Antibody Fv variants against an Acinetobacter DUF2171 domain-containing protein

The target was a DUF2171 domain-containing protein from Acinetobacter: MTTINVENIKSHADVIASCGTKVGEVDHLQGSDQIKLTKHGDGHHHLIPVSWVGEITDNKIVLTKDSQEVKDTWVEV

Starting Fv, with heavy (HC) and light (LC) chains each numbered sequentially: VH: EVQLVESGAEVKKPGSSVKVSCKASGDGATEITTSWVRQAPGQGLEWMGGIIYLIDRTNYAQKFQGRVTITADESTSTAYMELSSLRSEDTAVYYCARLLLYEDEETGEETEGIVWGQGTTVTVSS VL: QSALTQPASVSGSLGQSVTISCTGSSSDVGYSSIISWYQQHPGKAPNLMIYDTKRASGVSNRFSGSKSGNTASLTISGLQAEDEADYYCSSNGIFGALVFGGGTKLTVL

Here is the predicted structure of the unmutated complex.
């Protein structure tokens, strides 16, 4: 239960689901509570909430949700 | 295709340790995790712990915390599990299971799969 | 002892269909969980049949997986003698932890 410092969410950081699969890379923080990911292979950017971040290690953003839930619930933009 | 080969069977005395290896052979997949799963005679599958390669993170089942150590040598595609302070109830077959990501070179489509080693029998007896 | 509940045994006749259930909490089996199914013949290692409702490479289309609510299901149609085995479900937990069901022995009559 570590407090996440949003300043440590850096551009180009890998975003990794809880299962260990990479789901994207950070483009930038959007507002105070969303992370915009770089374009996915579908040609769209996606938003995920900062609340999904479980930890940040070695400039990698590790989520508390597995890759299926991430891809089923992230927001296309 | 990827195959996992585990080290040979072990007979151990109570109080000793055992280290089992799990080496992948074959090409065409990215290694995502390795899990260690044991099965006592006549029993079900029991997860002991695993490693997530991309973040170099190990995680252990609470039951084994303090007795199990999982390591990997990515250059040889080999993972290791060491279980210490062995007891007779640790007699089991020890499996490695590896989550792999396959990518179709023509379409770029990604598919997950899990491959199991053949199992390593560890017998703990006086 | 397992957080995932499977029936201890199921049976079916040659050519029939059977369904094996795997029930857990919403965090174990819910919409967001990756549920896998494994077949294990006596004396052999488990073999992946279904990964997150998709058949593993080389697995017969007689095998299918589904999820609804907190229950995942493995359905085997057109039962054959070689389908007689133990079947396990697993759920992916936090940071790669796995939870296994207790296993189901399938008997083909």
């Amino acid at each position: 239960m570590t407090t996440i410092n949003v300043e440590n969410i850096k551009s180009h950081a890998d975003v990794i689901a809880s299962c260990g699969t990479k789901v994207g890379e950070v483009d930038h923080l959007q507002g105070s509570d969303q992370i915009k990911l770089t374009k996915h292979g579908d040609g769209h950017h996606h938003l995920i909430p900062v609340s999904w971040v479980g930890e940040i290690t070695d400039n990698k953003i590790v989520l508390t949700k597995d890759s299926q839930e991430v891809k089923d619930t992230w927001v296309e933009v | 295709e990827v195959q996992l080969v585990e080290s040979g069977a072990e007979v151990k005395k109570p109080g000793s340790s055992v280290k089992v290896s799990c080496k992948a052979s074959g090409d065409g997949a990215t290694e995502i995790t390795t899990s260690w799963v044991r099965q006592a005679p006549g029993q079900g599958l029991e997860w002991m712990g695993g490693i997530i390669y991309l973040i170099d993170r190990t995680n252990y089942a609470q039951k084994f915390q303090g007795r199990v150590t999982i390591t990997a040598d990515e250059s040889t595609s080999t993972a290791y599990m060491e279980l210490s302070s062995l007891r007779s109830e640790d007699t089991a077959v020890y499996y490695c299971a590896r989550l792999l990501l396959y990518e179709d070179e023509e379409t770029g489509e990604e598919t997950e799969g899990i491959v199991w080693g053949q199992g390593t029998t560890v017998t703990v007896s006086s | 002892q397992s957080a995932l509940t499977q029936p201890a045994s199921v049976s079916g006749s040659l050519g029939q269909s059977v369904t094996i259930s795997c029930t857990g909490s919403s965090s174990d089996v819910g919409y967001s969980s990756i549920i896998s199914w494994y077949q294990q013949h006596p004396g052999k290692a488990p073999n992946l049949m279904i990964y997150d409702t998709k058949r593993a490479s080389g697995v017969s289309n007689r095998f299918s997986g589904s999820k609804s609510g907190n229950t995942a299901s493995l359905t085997i149609s057109g039962l054959q003698a070689e389908d007689e085995a133990d079947y396990y479900c697993s759920s992916n937990g936090i940071f790669g932890a796995l939870v296994f069901g207790g296993g189901t022995k399938l008997t083909v009559l």

All structures and binding outcomes described here were predicted by computation, and none came from an assay.

1. LC N92F, in CDR-L3, was expected to give a stronger binder than the starting design. The asparagine had only grazed target C19, whereas phenylalanine packed against it, suggesting that this loop residue suited a large nonpolar neighbour. Hydrogen bonds appeared from HC E112 to target T21 and from the LC G93 backbone to target S18, although LC I34 left target C19 and LC F95 lost its backbone bond to S18. This candidate became the parent.

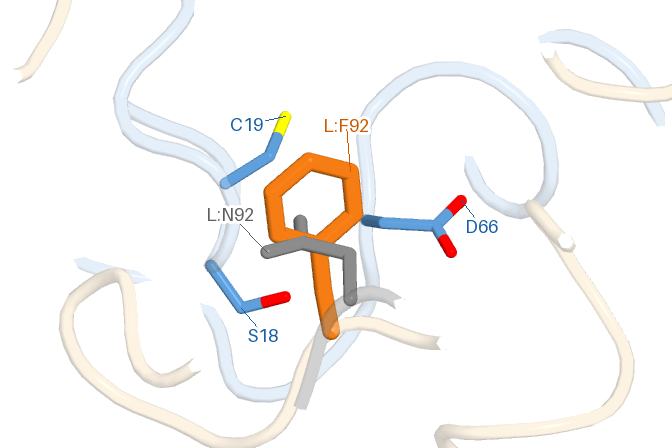
LC N92F beside target S18, C19 and D66, with the old side chain gray, the new one orange and target residues blue. Throughout, dashed lines are the polar contacts of just the one model drawn; the text counts only contacts that most of the models share.

2. With LC I94L + F95L, also in CDR-L3, the Fv was expected to be a stronger binder than its parent. Leucine at 94 packed against target T64 as isoleucine had. At 95, the ring had rested on target strand residues E55 and V62, while leucine only brushed these and S18. Reduced contact offered no obvious explanation for the gain. Both mutations were carried forward.

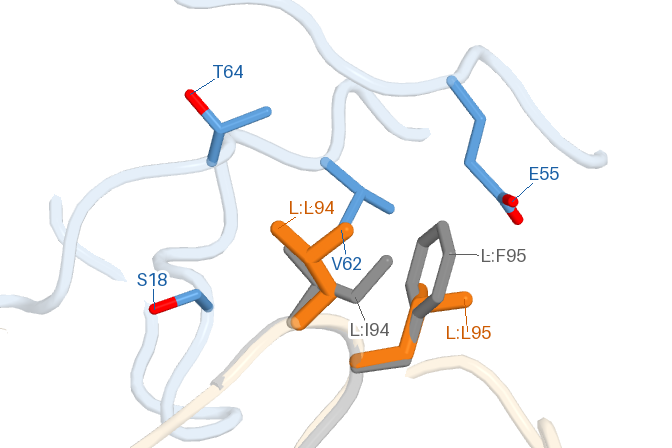
LC I94L + F95L with target S18, E55, V62 and T64.

3. The candidate carrying LC L94P + L95F was expected to be a weaker binder. Proline gave up the packing against target T64, while phenylalanine again reached target E55 and V62. Proline restricts the backbone and may have reshaped CDR-L3, but either mutation could have been responsible. The parent was retained.

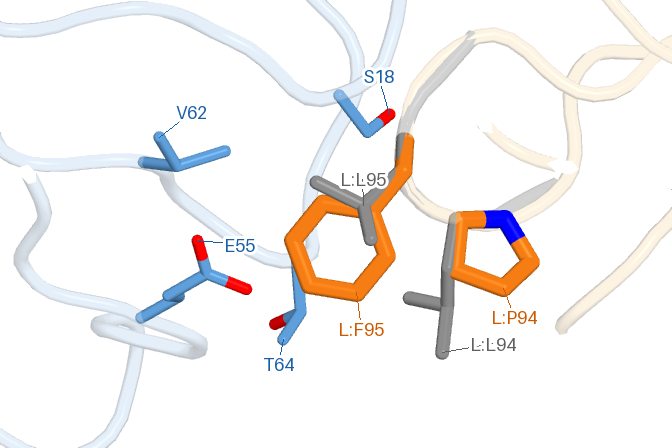
LC L94P + L95F with target S18, E55, V62 and T64.

4. LC F92L + L95F was expected to yield a weaker binder and was set aside. Leucine at 92 still packed against target C19, and residue 95 went from glancing contacts to a backbone hydrogen bond with target S18. HC E110 gained a salt bridge to target K71, but the LC I34 backbone lost its bond to target D66. Leucine may have filled the space beside C19 less well, though these mixed changes did not settle the cause.

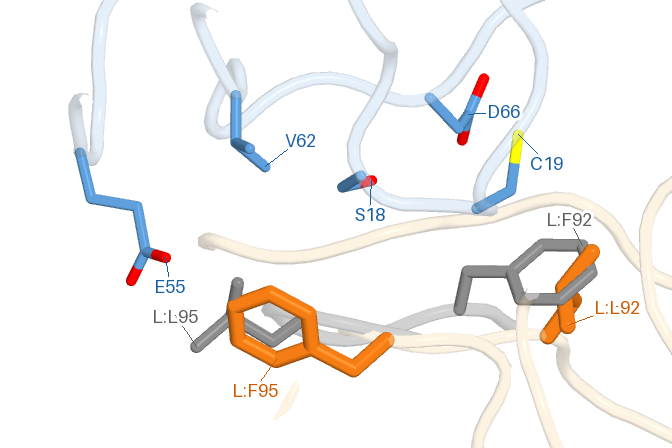
LC F92L + L95F among target S18, C19, E55, V62 and D66.

5. For HC R57F + LC S33H, the expectation was a much weaker binder. In CDR-H2, phenylalanine removed the arginine's salt bridge to target E55 and found no stable contact of its own. In CDR-L1, serine had hydrogen-bonded to target D66 and the E69 backbone, whereas histidine bonded only to E69. Both mutations thus withdrew partners from acidic target residues, a plausible source of the decline. Neither was kept.

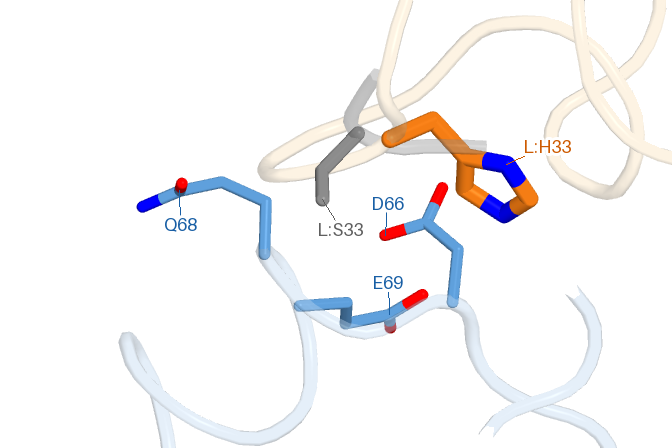
LC S33H near target D66, Q68 and E69.

6. HC I52V + LC F92H was expected to be a far weaker binder than the parent, which stayed in place. In CDR-H2, the shorter valine scarcely reached target G20, against which isoleucine had packed. The more polar histidine lost the phenylalanine's contact with target C19. Hydrogen bonds from HC E112 to target T21 and from LC G96 to target S18 also disappeared, suggesting a looser hold on that whole loop.

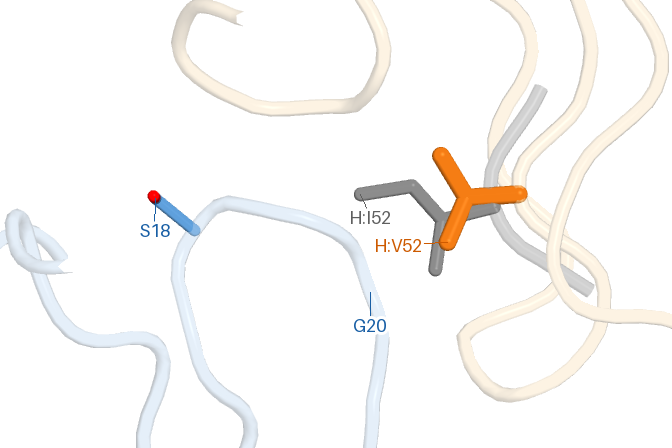
HC I52V beside target S18 and G20.

7. Combining HC T33I + I55M, in CDR-H1 and CDR-H2, gave a candidate expected to be a much weaker binder. In the parent, the threonine had lightly touched target C19 and G20, and the isoleucine had packed against target K60. The new complex could not be modelled reliably, so contacts could not explain the result. The pair was dropped.

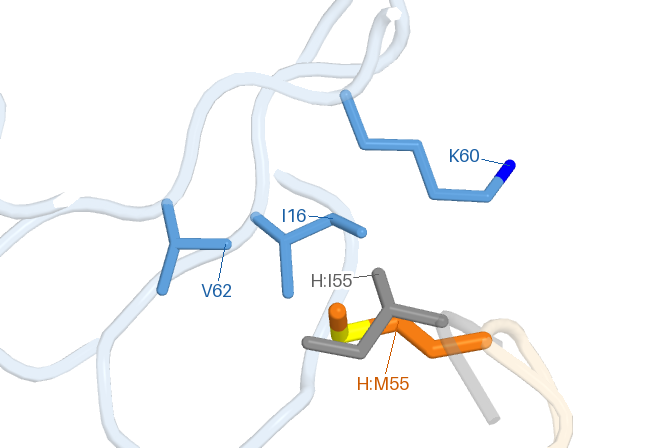
HC I55M with target I16, K60 and V62.

8. LC S33K + L94Q was expected to make the Fv a stronger binder. Lysine replaced the serine's hydrogen bonds with salt bridges to target D66 and E69, and neighbouring LC S32 gained a backbone bond to E69. Glutamine preserved the leucine's packing against target T64 and added a hydrogen bond to its backbone. Both the positive charge and the amide plausibly suited this polar surface, though their effects were not separated. The candidate became the new parent.

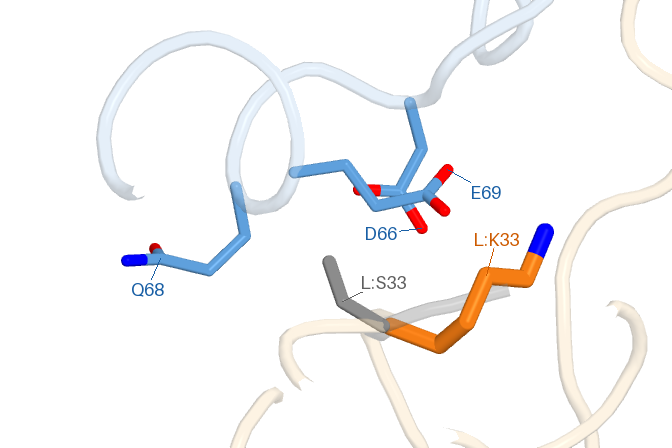
LC S33K near target D66, Q68 and E69.

9. The LC G30E + L95F candidate was expected to be a weaker binder and was not adopted. In CDR-L1, glycine had made no lasting target contact, and glutamate only skimmed target E69. Phenylalanine added target V62 to the E55 packing that leucine made in this parent. LC K33 lost its salt bridge to target D66. Extra negative charge near the acidic patch may have been costly, as may the bulk at 95.

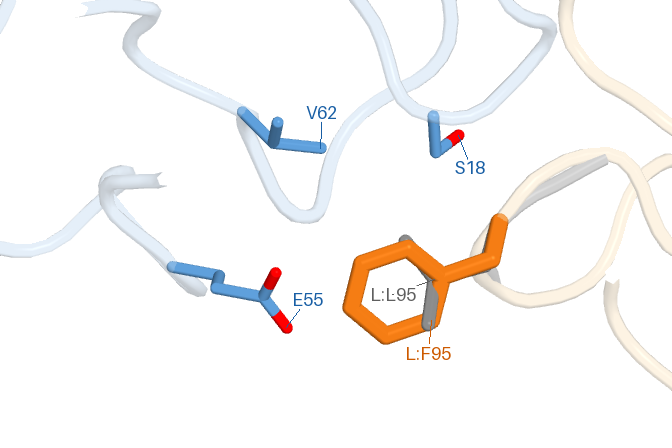
LC L95F beside target S18, E55 and V62.

10. LC K33S + Q94I, which restored two starting residues, was expected to produce a weaker binder. Serine kept only faint contact with target D66 and E69 in place of the salt bridges. Isoleucine lost both the hydrogen bond and the packing at target T64, merely grazing target S18. New contacts from HC L99 to target C19 and from HC E112 to target S67 apparently did not compensate, and the parent stood.

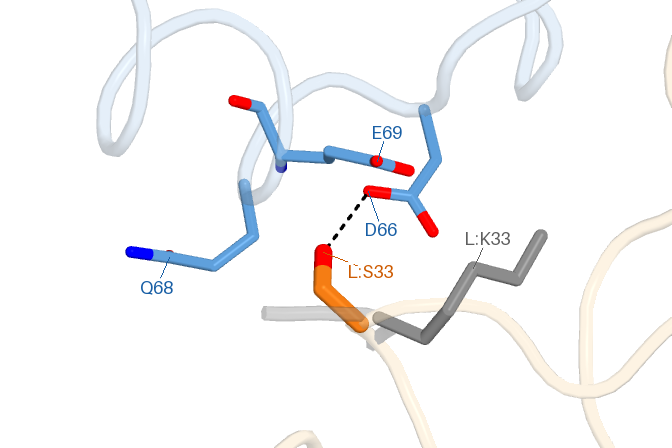
LC K33S near target D66, Q68 and E69.

11. With HC I55L + LC I34A, a stronger binder was expected. Leucine kept the packing against target I16 and K60 and extended it to V62, perhaps fitting these strands better. In CDR-L1, alanine gave up packing against target D66 but retained the backbone bond to it and the contact with target Q68. HC I32, L99 and E110 gained contacts with target T21, C19 and K71, respectively. LC K33 lost its salt bridges, so these appeared dispensable here. Both mutations passed into the parent.

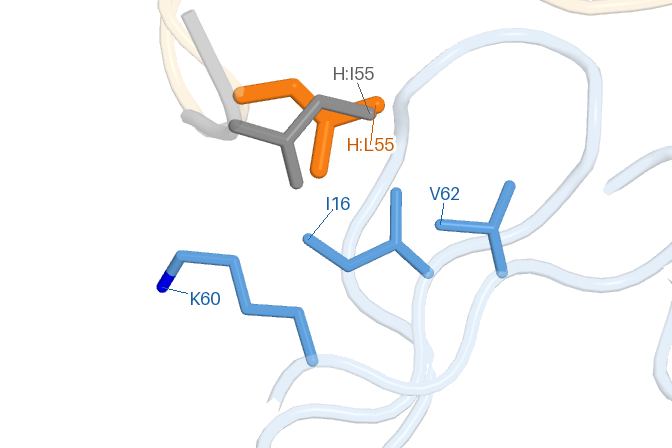
HC I55L with target I16, K60 and V62.

12. LC A34I + F92H was expected to be a far weaker binder and was discarded. Isoleucine restored packing against target D66, but histidine held neither of the phenylalanine's contacts with target C19 and D66. HC L99 also left C19, and HC I32 and E112 stopped packing against target T21. As in candidate 6, histidine at 92 coincided with lost contacts along this target loop.

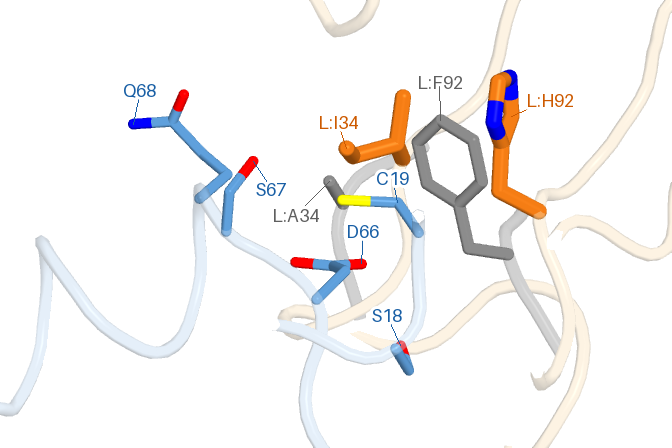
LC A34I + F92H among target S18, C19, D66, S67 and Q68.

13. On its own, HC I52V was expected to bind about as well as the parent. Valine packed against target G20 as isoleucine did, so the extra methyl group seemed to matter little. Although the parent had changed since candidate 6, this pointed to LC F92H as the likelier cause of that decline. Isoleucine was retained.

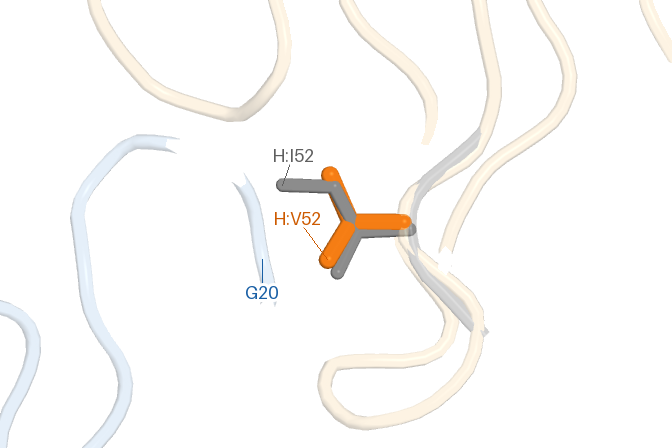
HC I52V beside target G20.

14. Introducing HC R57N + LC G96T was expected to give a much weaker binder. Short, neutral asparagine could not replace the salt bridge to target E55. In CDR-L3, glycine had formed a backbone hydrogen bond with target S18, whereas threonine only brushed S18 and C19. LC Q94 also lost target T64, and LC F92 lost target D66, possibly because a branched side chain at 96 distorted the loop. The parent was unchanged.

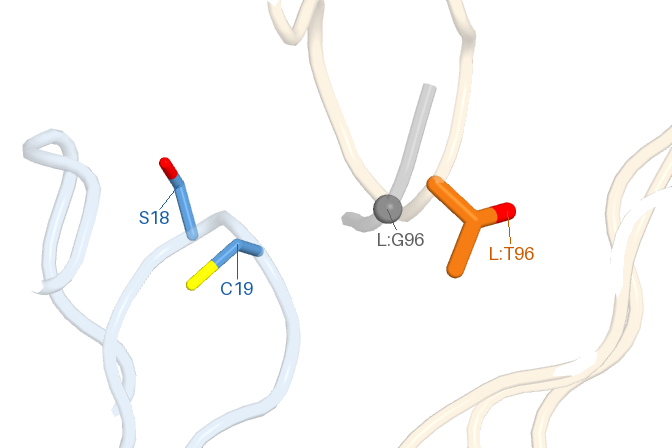
LC G96T beside target S18 and C19.

15. For HC R57H + LC L95V, a weaker binder was expected. Histidine, shorter than arginine and mostly uncharged, lost the salt bridge to target E55. Valine packed against target V62 but lacked the backbone bond to target S18 that leucine made in this parent. HC L54 and LC Q94 also parted from target I16 and T64, respectively. Either mutation could have contributed, and neither was carried forward.

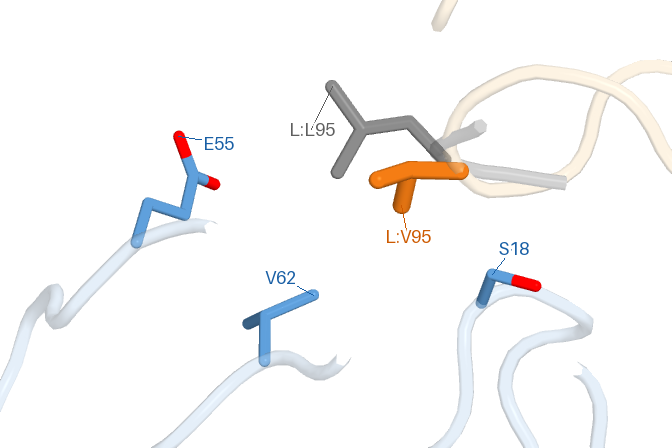
LC L95V with target S18, E55 and V62.

16. The HC E103K + LC A34I candidate was expected to be a weaker binder than the parent. Position 103, in CDR-H3, had no persistent target contact with either charge, so any effect there was probably indirect. Isoleucine added packing against target D66, and LC K33 regained its salt bridge to target E69. However, HC I32, HC E110 and LC Y51 lost contacts with target T21, K71 and Q68, respectively. The larger residue at 34 may have shifted the Fv on the target. The mutations were not kept.

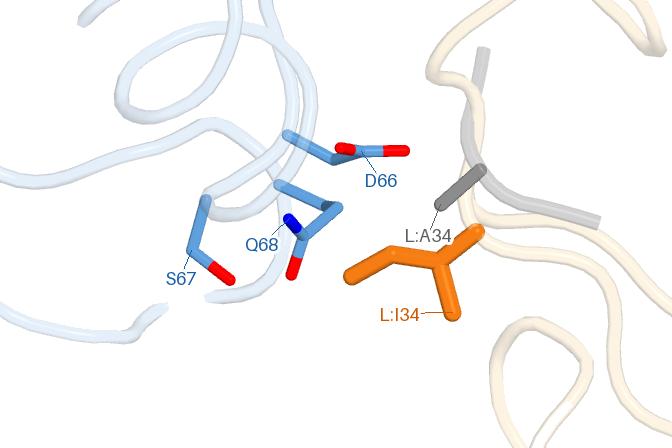
LC A34I near target D66, S67 and Q68.

Candidate 11 was the best overall and was expected to be a far stronger binder than the starting design. It differed from the start by HC I55L and LC S33K + I34A + N92F + I94Q + F95L.

Final sequences: VH: EVQLVESGAEVKKPGSSVKVSCKASGDGATEITTSWVRQAPGQGLEWMGGIIYLLDRTNYAQKFQGRVTITADESTSTAYMELSSLRSEDTAVYYCARLLLYEDEETGEETEGIVWGQGTTVTVSS VL: QSALTQPASVSGSLGQSVTISCTGSSSDVGYSKAISWYQQHPGKAPNLMIYDTKRASGVSNRFSGSKSGNTASLTISGLQAEDEADYYCSSFGQLGALVFGGGTKLTVL

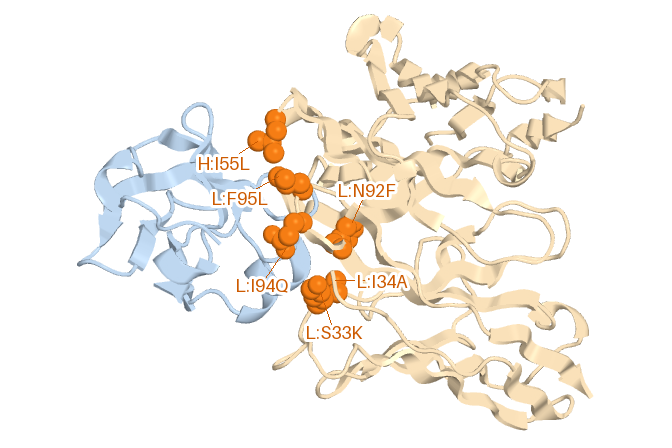
The final complex, with the target pale blue, the binder pale orange and side chains that differ from the start as orange spheres.

Overall, the predictions favored a binder that enclosed the target loop from S18 to T21. The clearest preference, and the only gain traced to a single mutation, was a nonpolar aromatic ring at LC 92 against target C19. Around it, the backbones of LC G93, L95 and G96 bonded to target S18, HC E112 bonded to target T21, and either isoleucine or valine at HC 52 covered target G20.

The other preferences were inferred from paired mutations and were less certain. On the target strands, the predictions favored arginine at HC 57 opposite E55 and leucine at HC 55 against I16, K60 and V62. Along target T64 to E69, they favored glutamine at LC 94, lysine at LC 33 beside the acidic residues, and a small alanine at LC 34. They disfavored candidates that replaced HC R57 or LC G96, put histidine or leucine at LC 92 or proline at LC 94, or restored the bulk of isoleucine at LC 34 or phenylalanine at LC 95, even where that bulk added local contact.